The target was a DUF4352 domain-containing protein from Bacteroidota.

Target sequence: MVPAAQGYVKISRDDNKNYAIQIEIKNLAESTRLHPPKAAYVVWMETTDNGTKNLGNLKSSSGFFTSGLTGTLEAVTPFKPKRVFITAEDRSNINYPGTQAVLSTKTF

Starting minibinder sequence: SPEEDEAAFEAAAREFRRAVERDGERPHAAVRRIVRENPDLSEIVRMQLWIHMLLYALANGLPPESQ

This is the structural model for those sequences.
């Protein structure tokens, strides 16, 4: 069995001290194929003093030569990330994550 | 420098994949070990490595308890 492809991440700090975050993930299962089905994968960021921020949804497209979707996100935030996690959600424009966590990092 | 960070991240990501895929190390444990063993990694590279682990786990269908 061939391992699935990894994702891509790039973080940069601009002259205004914003964090620019670029994410690409291949072999992503469609959120509508989860049990129960979900409308979107949402990327969240925990901050030190400003709560949890919605960084955006993974934008999905059919990947060339892949069995899954390619998910992408480009985000800019003035807040320093302390932890990142991803949820699957019933709606794409929410301000607070639901209880169905998919995956999380440790605190940076 | 950006060039140094790029090289450091690529090396760390390669070691992460080797540790998980070849040695069976748990993804979170691999990142913790790599960061501990490389104290000179920049803050940006450490953030990228943790997010890389998250993306890798999601792409490979790992369950939430792998955290």
């Amino acid at each position: 069995m061939v391992p699935a492809a990894q994702g891509y991440v790039k973080i940069s700090r601009d002259d205004n001290k914003n964090y620019a975050i670029q994410i690409e993930i291949k072999n992503l299962a469609e959120s509508t194929r989860l049990h129960p089905p979900k409308a979107a994968y949402v990327v969240w960021m925990e901050t030190t003093d400003n709560g949890t921020k919605n960084l955006g949804n993974l934008k999905s497209s059919s990947g060339f030569f892949t069995s899954g979707l390619t998910g992408t996100l480009e985000a800019v935030t003035p807040f320093k990330p302390k932890r990142v996690f991803i949820t699957a959600e019933d709606r794409s424009n929410i301000n607070y994550p639901g209880t169905q966590a998919v995956l999380s990092t440790k605190t940076f | 420098s950006p060039e140094e960070d790029e090289a450091a991240f690529e090396a760390a990501a390669r070691e992460f994949r080797r540790a998980v895929e070849r040695d069976g190390e748990r993804p979170h444990a691999a990142v913790r070990r790599i960061v501990r063993e490389n104290p000179d990694l920049s803050e940006i590279v450490r953030m990228q490595l943790w997010i890389h682990m998250l993306l890798y786990a999601l792409a490979n269908g790992l369950p939430p308890e792998s955290q």

All structures and binding effects described here, however plausible, were computed rather than measured.

The first variant carried p.Leu62Glu, and its predicted effect was negative. Both side chains at this binder loop position only grazed target Leu103. Elsewhere, binder His28 lost its hydrogen bond to the backbone of target Ser104, which may have contributed, although the contacts did not show why it broke. The starting design remained the template.

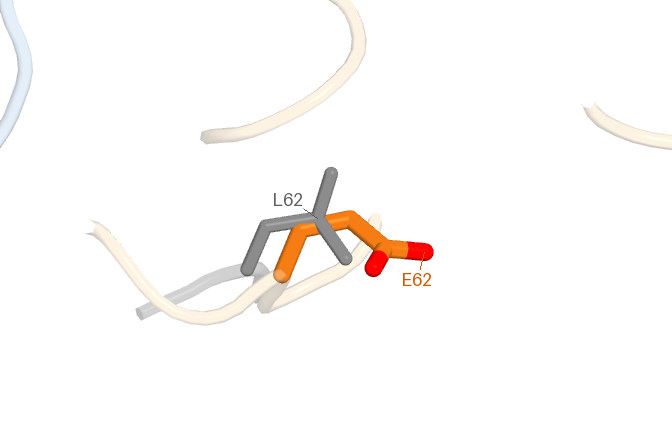
Close-up of p.Leu62Glu, with the old side chain in gray and the new in orange; target residues, blue elsewhere, are too distant to be drawn. These views use one predicted model apiece and draw its polar contacts as dashes; the text goes by what most predictions agree on, which may be fewer bonds.

With p.Arg17Ser in helix 1 and p.Asn60Phe in helix 3, predicted affinity was lower. Position 17 had no stable target contact before or after, and Phe60 gave up the faint contact of Asn60 with target Pro3 and Ala4. Such small differences did not explain the result.

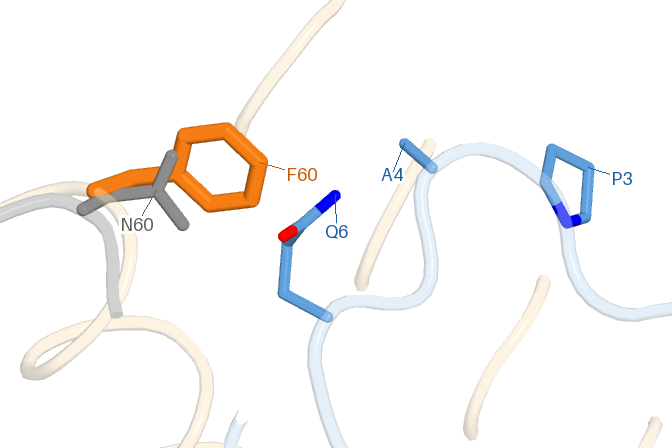
Close-up of p.Asn60Phe with target Pro3, Ala4 and Gln6.

The variant combining p.Ala57Ile and p.Gln67Ile was superior by the score and became the template. In helix 3, Ile57 lay against target Leu103 as alanine had, while the C-terminal Ile67 brushed the same leucine, where glutamine had made no stable contact. More hydrophobic cover for Leu103 was a plausible cause, but neither edit was tested alone.

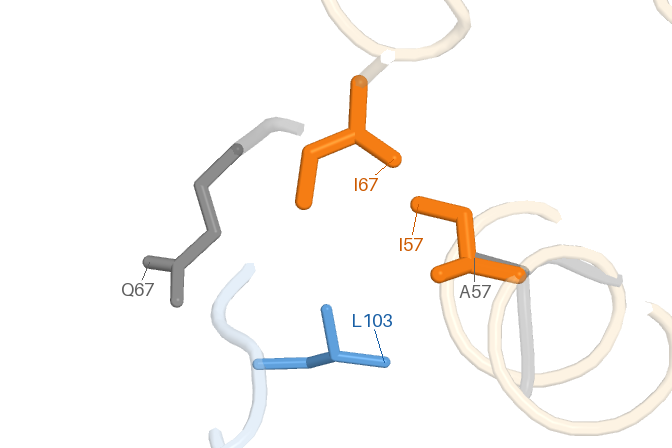
Close-up of p.Ala57Ile and p.Gln67Ile with target Leu103, the old binder superposed on the new pose.

For p.Phe9Thr with p.Arg46Lys, predicted affinity was essentially unchanged, and the template was kept. Binder Phe9, in helix 1, had rested on target Val9, and binder Arg46, in helix 3, had skimmed target Phe108. Neither replacement kept a stable contact, suggesting that both interactions were peripheral.

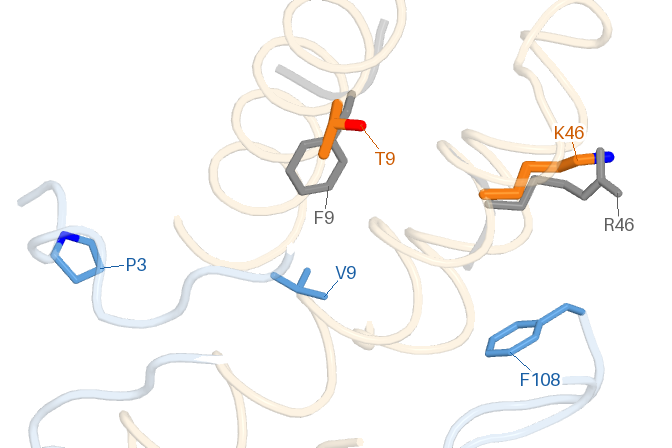
Close-up of p.Phe9Thr and p.Arg46Lys with target Pro3, Val9 and Phe108.

The edit p.Leu58Asp had a strongly negative predicted effect. Leu58, in helix 3, had packed against Ile25 and Leu103 on the target's strands, whereas the aspartate variant could not be placed with confidence. Stripping water from a carboxylate between two aliphatic side chains was probably too costly.

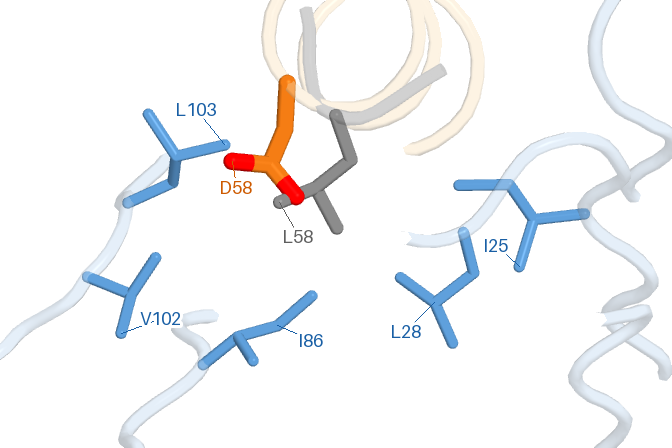
Close-up of p.Leu58Asp, superposed on the template's pose, with target Ile25, Leu28, Ile86, Val102 and Leu103.

A variant with p.His52Asn was inferior by the score. From helix 3, His52 had lightly touched target Ala4, Gly7 and Val9, and the smaller asparagine reached only Val9. The ring may have offered useful cover at this edge, though contacts so faint supported that only weakly.

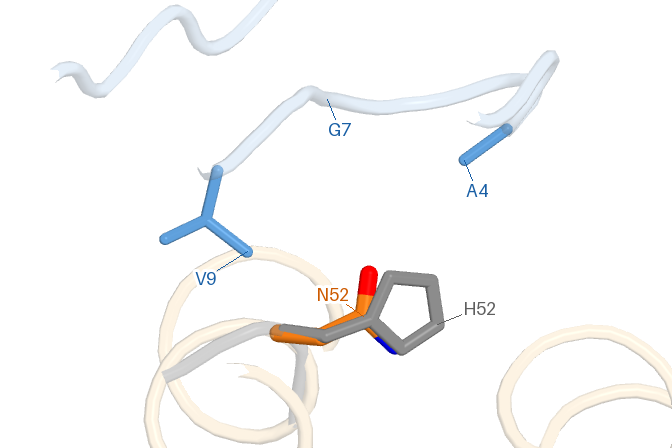
Close-up of p.His52Asn with target Ala4, Gly7 and Val9.

When p.His28Ser was paired with p.Met47Tyr, predicted affinity was much lower. No reliable pose was obtained. In the template, His28 of helix 2 had hydrogen-bonded to the backbone of target Ser104 and leaned on Lys106, while Met47 of helix 3 had fitted among target Ile11, Tyr19, Lys80, Pro81 and Phe108. Serine may have been too short, or tyrosine too bulky, but their effects could not be separated.

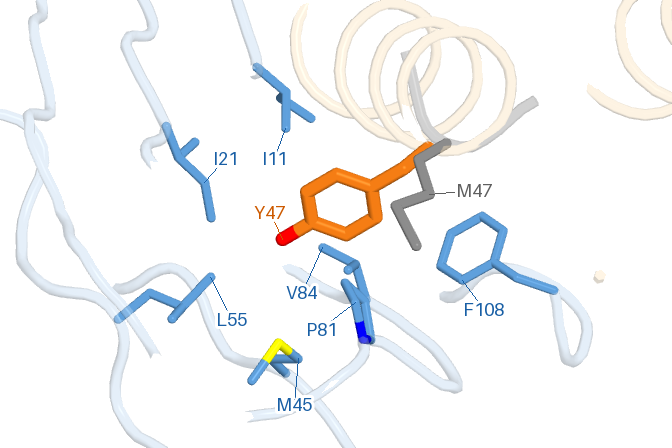
Close-up of p.Met47Tyr with target Ile11, Ile21, Met45, Leu55, Pro81, Val84 and Phe108.

The predicted effect of p.Leu55Ile was positive, and this variant became the template. Leu55, in helix 3, had contacted target Gly7, Tyr8, Ile23 and Ile25. Isoleucine kept these and added Gln6 and Val9, although binder Ala59 no longer packed against target Ile25. Branching nearer the backbone apparently suited the surface of these strands while preserving hydrophobicity.

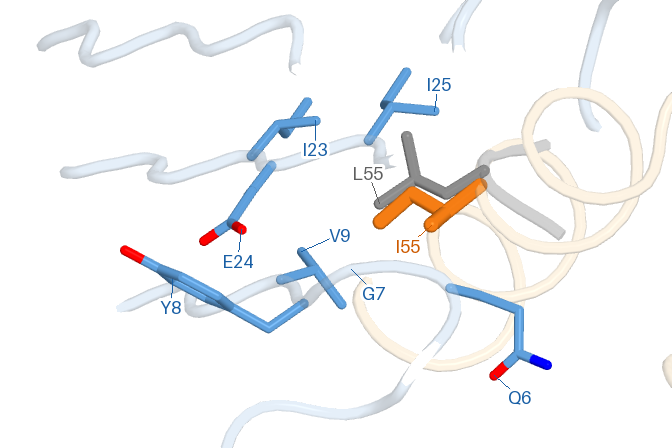
Close-up of p.Leu55Ile with target Gln6, Gly7, Tyr8, Val9, Ile23, Glu24 and Ile25.

With p.Gln48Leu, the design was far inferior by the score. Gln48, in helix 3, had packed against target Val9 and Ile11 and hydrogen-bonded to the Ile11 backbone. Leucine kept the packing and also reached target Ile21 and Ile23, but could not form the bond. The binder shifted, gaining some contacts while Met47 left target Ile11 and Tyr19, and Ile51 left target Val9. The hydrogen bond probably held the helix in register, a role that extra hydrophobic contact did not replace.

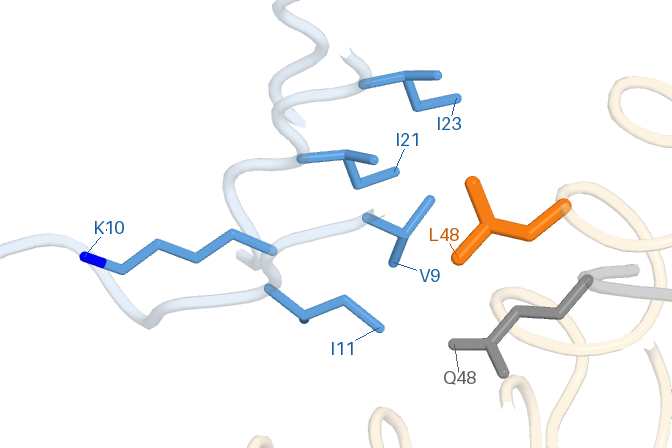
Close-up of p.Gln48Leu with target Val9, Lys10, Ile11, Ile21 and Ile23.

Introducing p.Trp50Ala gave much lower predicted affinity. Trp50, in helix 3, had covered Thr105, Lys106 and Phe108 in the target's C-terminal loop, and alanine lost Lys106. Binder Ile44 and Met47 also left target Tyr19, and binder Glu43 stopped packing against target Lys80. New contacts with target Lys10 and Lys82 did not compensate, presumably because a methyl group buried far less surface than the indole.

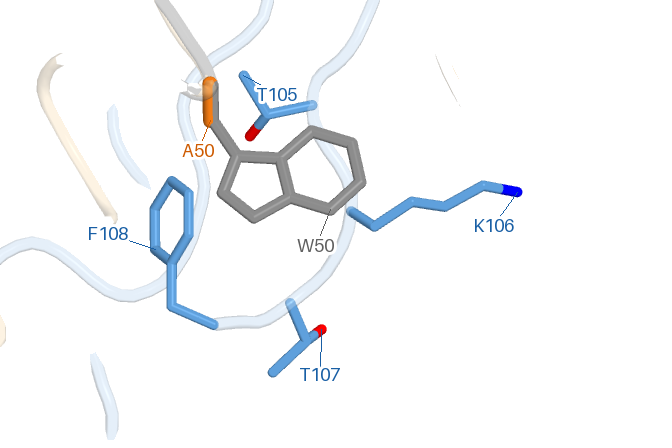
Close-up of p.Trp50Ala with target Thr105, Lys106, Thr107 and Phe108.

For p.Ile55Asn, the predicted effect was strongly negative. Ile55 had spanned target Gln6 through Val9, together with Ile23 and Ile25, whereas asparagine left the binding position uncertain. Since leucine had also supported a defined pose, the likely problem was a polar amide facing the target's isoleucines.

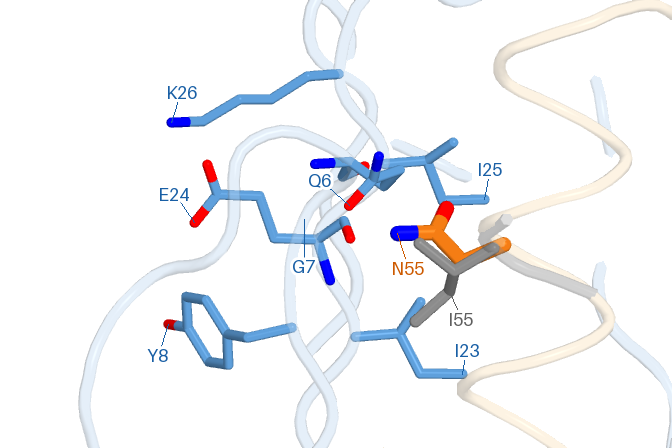
Close-up of p.Ile55Asn, superposed on the template's pose, with target Gln6, Gly7, Tyr8, Ile23, Glu24, Ile25 and Lys26.

The helix 3 pair p.Met47Phe and p.Ala59Gln was far inferior by the score. Phe47 kept target Ile11, Pro81 and Phe108, but exchanged Tyr19 for Ile21 and Val84. Ala59 had rested on target Gln6, whereas Gln59 lay against target Ile25 and Lys26 and hydrogen-bonded to the Gly7 and Lys26 backbones. Binder Glu43 gained a hydrogen bond to target Tyr19, while binder Ile55 and Tyr56 lost target Gln6. The larger side chains may have disturbed the fit despite the new bonds, but neither could be singled out.

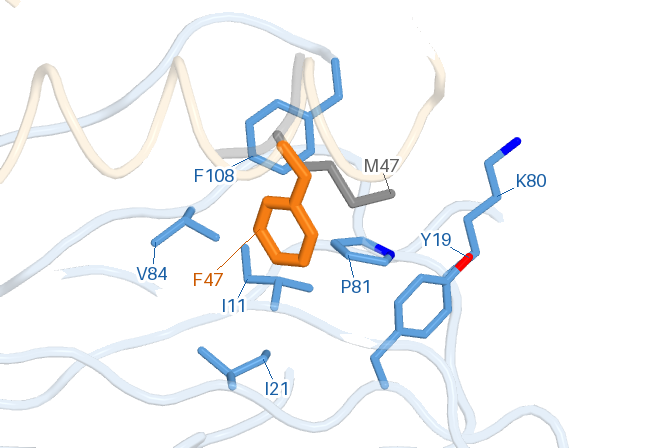
Close-up of p.Met47Phe with target Ile11, Tyr19, Ile21, Lys80, Pro81, Val84 and Phe108.

Combining p.Ile55Leu with p.Ala59Gly made predicted affinity much lower. Leucine again lacked the contacts with target Gln6 and Val9, and the earlier comparison at position 55 suggested that this explained part of the decline. Gly59 lost target Gln6 and only skirted Ile25, Lys26 and Asn27. Glycine may also have loosened the end of helix 3.

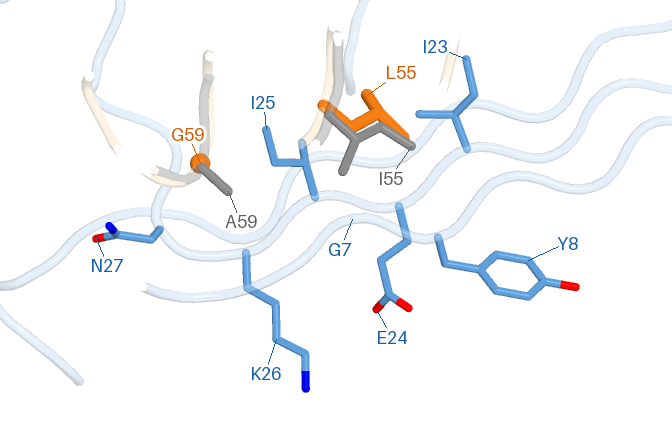
Close-up of p.Ile55Leu and p.Ala59Gly with target Gly7, Tyr8, Ile23, Glu24, Ile25, Lys26 and Asn27.

The edit p.Ile44Tyr had a roughly neutral predicted effect and was not carried forward. In helix 3, tyrosine kept isoleucine's contacts with target Ile11 and Tyr19 and extended to Ser12 and Arg13. Binder Gln48 gained target Lys10, but binder Glu43, Met47 and Ile55 lost packing against target Lys80, Tyr19 and Tyr8, respectively. There appeared to be room for a ring, with gains and losses cancelling.

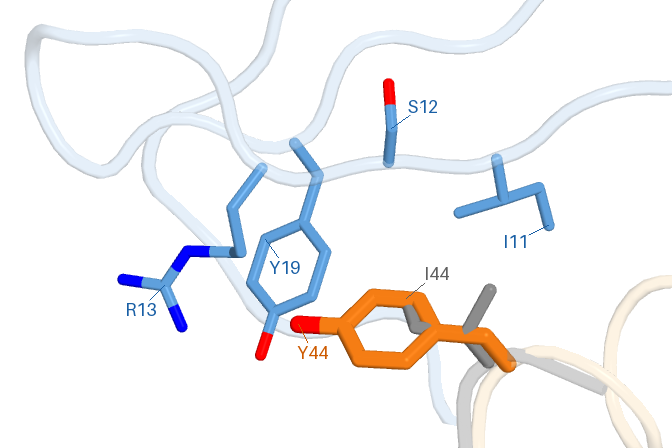
Close-up of p.Ile44Tyr with target Ile11, Ser12, Arg13 and Tyr19.

Predicted affinity for p.Ala59Tyr was lower. Tyrosine retained alanine's contact with target Gln6, added Ala5, Lys26 and Asn27, and formed a backbone hydrogen bond to Asn27. However, binder Tyr56 lost target Gln6. The larger residue may have displaced useful packing, but the contacts did not clearly explain the decline.

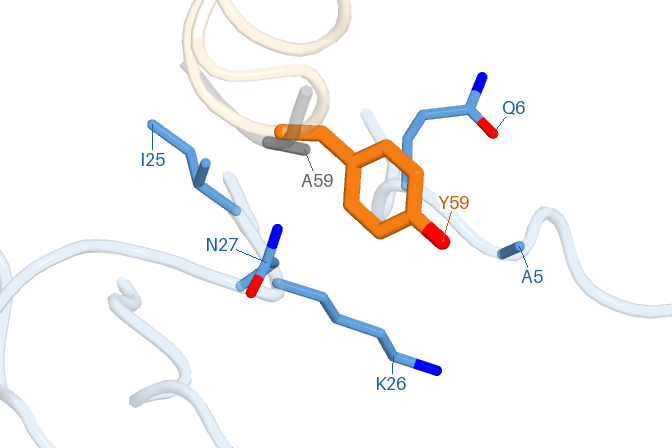
Close-up of p.Ala59Tyr with target Ala5, Gln6, Ile25, Lys26 and Asn27.

Together, p.Leu54Asp and p.Ile57Phe had a strongly negative predicted effect, and no dependable pose emerged. In helix 3, Leu54 had nestled among target Val84, Ile86, Leu103, Ser104 and Thr105, with Ile57 also on Leu103. A charge in this largely hydrophobic pocket was a likely cause, as at position 58, although crowding by phenylalanine could not be excluded.

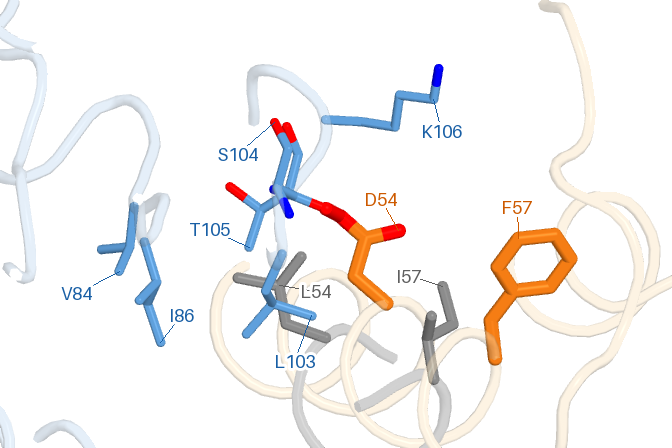
Close-up of p.Leu54Asp and p.Ile57Phe with target Val84, Ile86, Leu103, Ser104, Thr105 and Lys106.

The p.Met47Leu variant was inferior by the score. Leucine kept target Ile11, Pro81 and Phe108 but lost Tyr19, as did binder Ile44. Binder Gln48 gained target Lys10, but the His28 hydrogen bond to target Ser104 and the Glu43 packing against target Lys80 disappeared. Methionine's flexible, unbranched chain probably fitted this pocket better, consistent with the results for both aromatic variants, although those carried other edits.

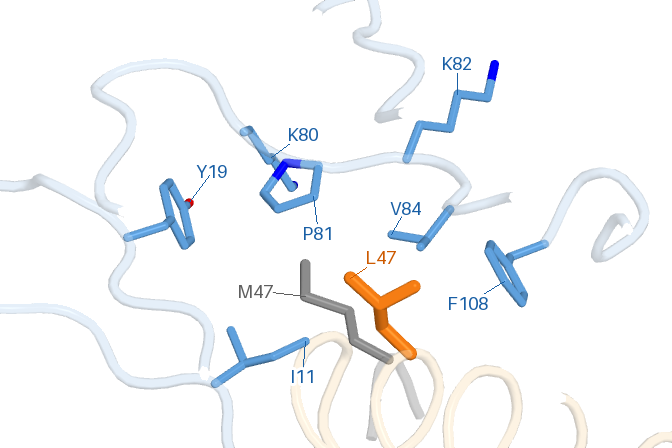
Close-up of p.Met47Leu with target Ile11, Tyr19, Lys80, Pro81, Lys82, Val84 and Phe108.

The best design overall carried p.Leu55Ile, p.Ala57Ile and p.Gln67Ile. Its interface was modelled with confidence, and its predicted affinity was much higher than that of the starting design.

Final sequence: SPEEDEAAFEAAAREFRRAVERDGERPHAAVRRIVRENPDLSEIVRMQLWIHMLIYILANGLPPESI

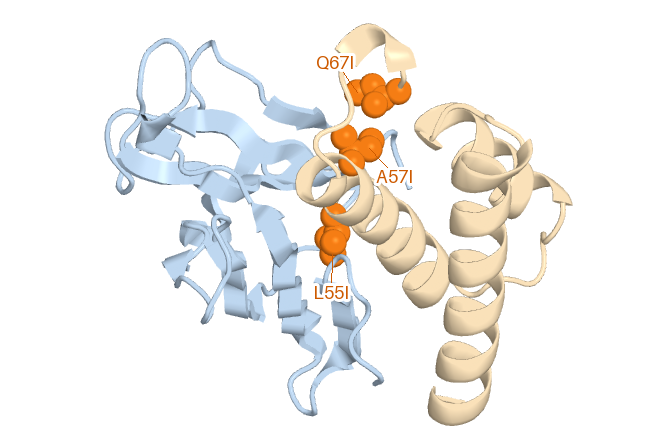
The final complex, with the target in pale blue, the binder in pale orange and side chains that differ from the start as orange spheres.

The predictions favored a binder whose helix 3 laid a closely fitting hydrophobic face across the target's strands. That face comprised flexible methionine at 47, a large aromatic at 50 over the target's C-terminal loop, and aliphatic residues at 51, 54, 55 and 58 against target Val9, Ile23, Ile25, Val84, Ile86 and Leu103, although Ile51 was never varied. Isoleucine was preferred at 55, and isoleucines at 57 and 67 were favored as a pair near target Leu103.

Among polar residues, the predictions favored binder Gln48, bonded to the backbone of target Ile11, and His52 at the edge. Binder His28, bonded to target Ser104, and Glu43, salt-bridged to target Lys80, were retained but not tested individually. Binder positions 9, 44 and 46 tolerated the changes tried, whereas no variant that replaced Ala59 matched its template. The changes to avoid, by these predictions, were charged or polar groups in the hydrophobic face, shortening Trp50, and trading the Gln48 hydrogen bond for more hydrophobic contact.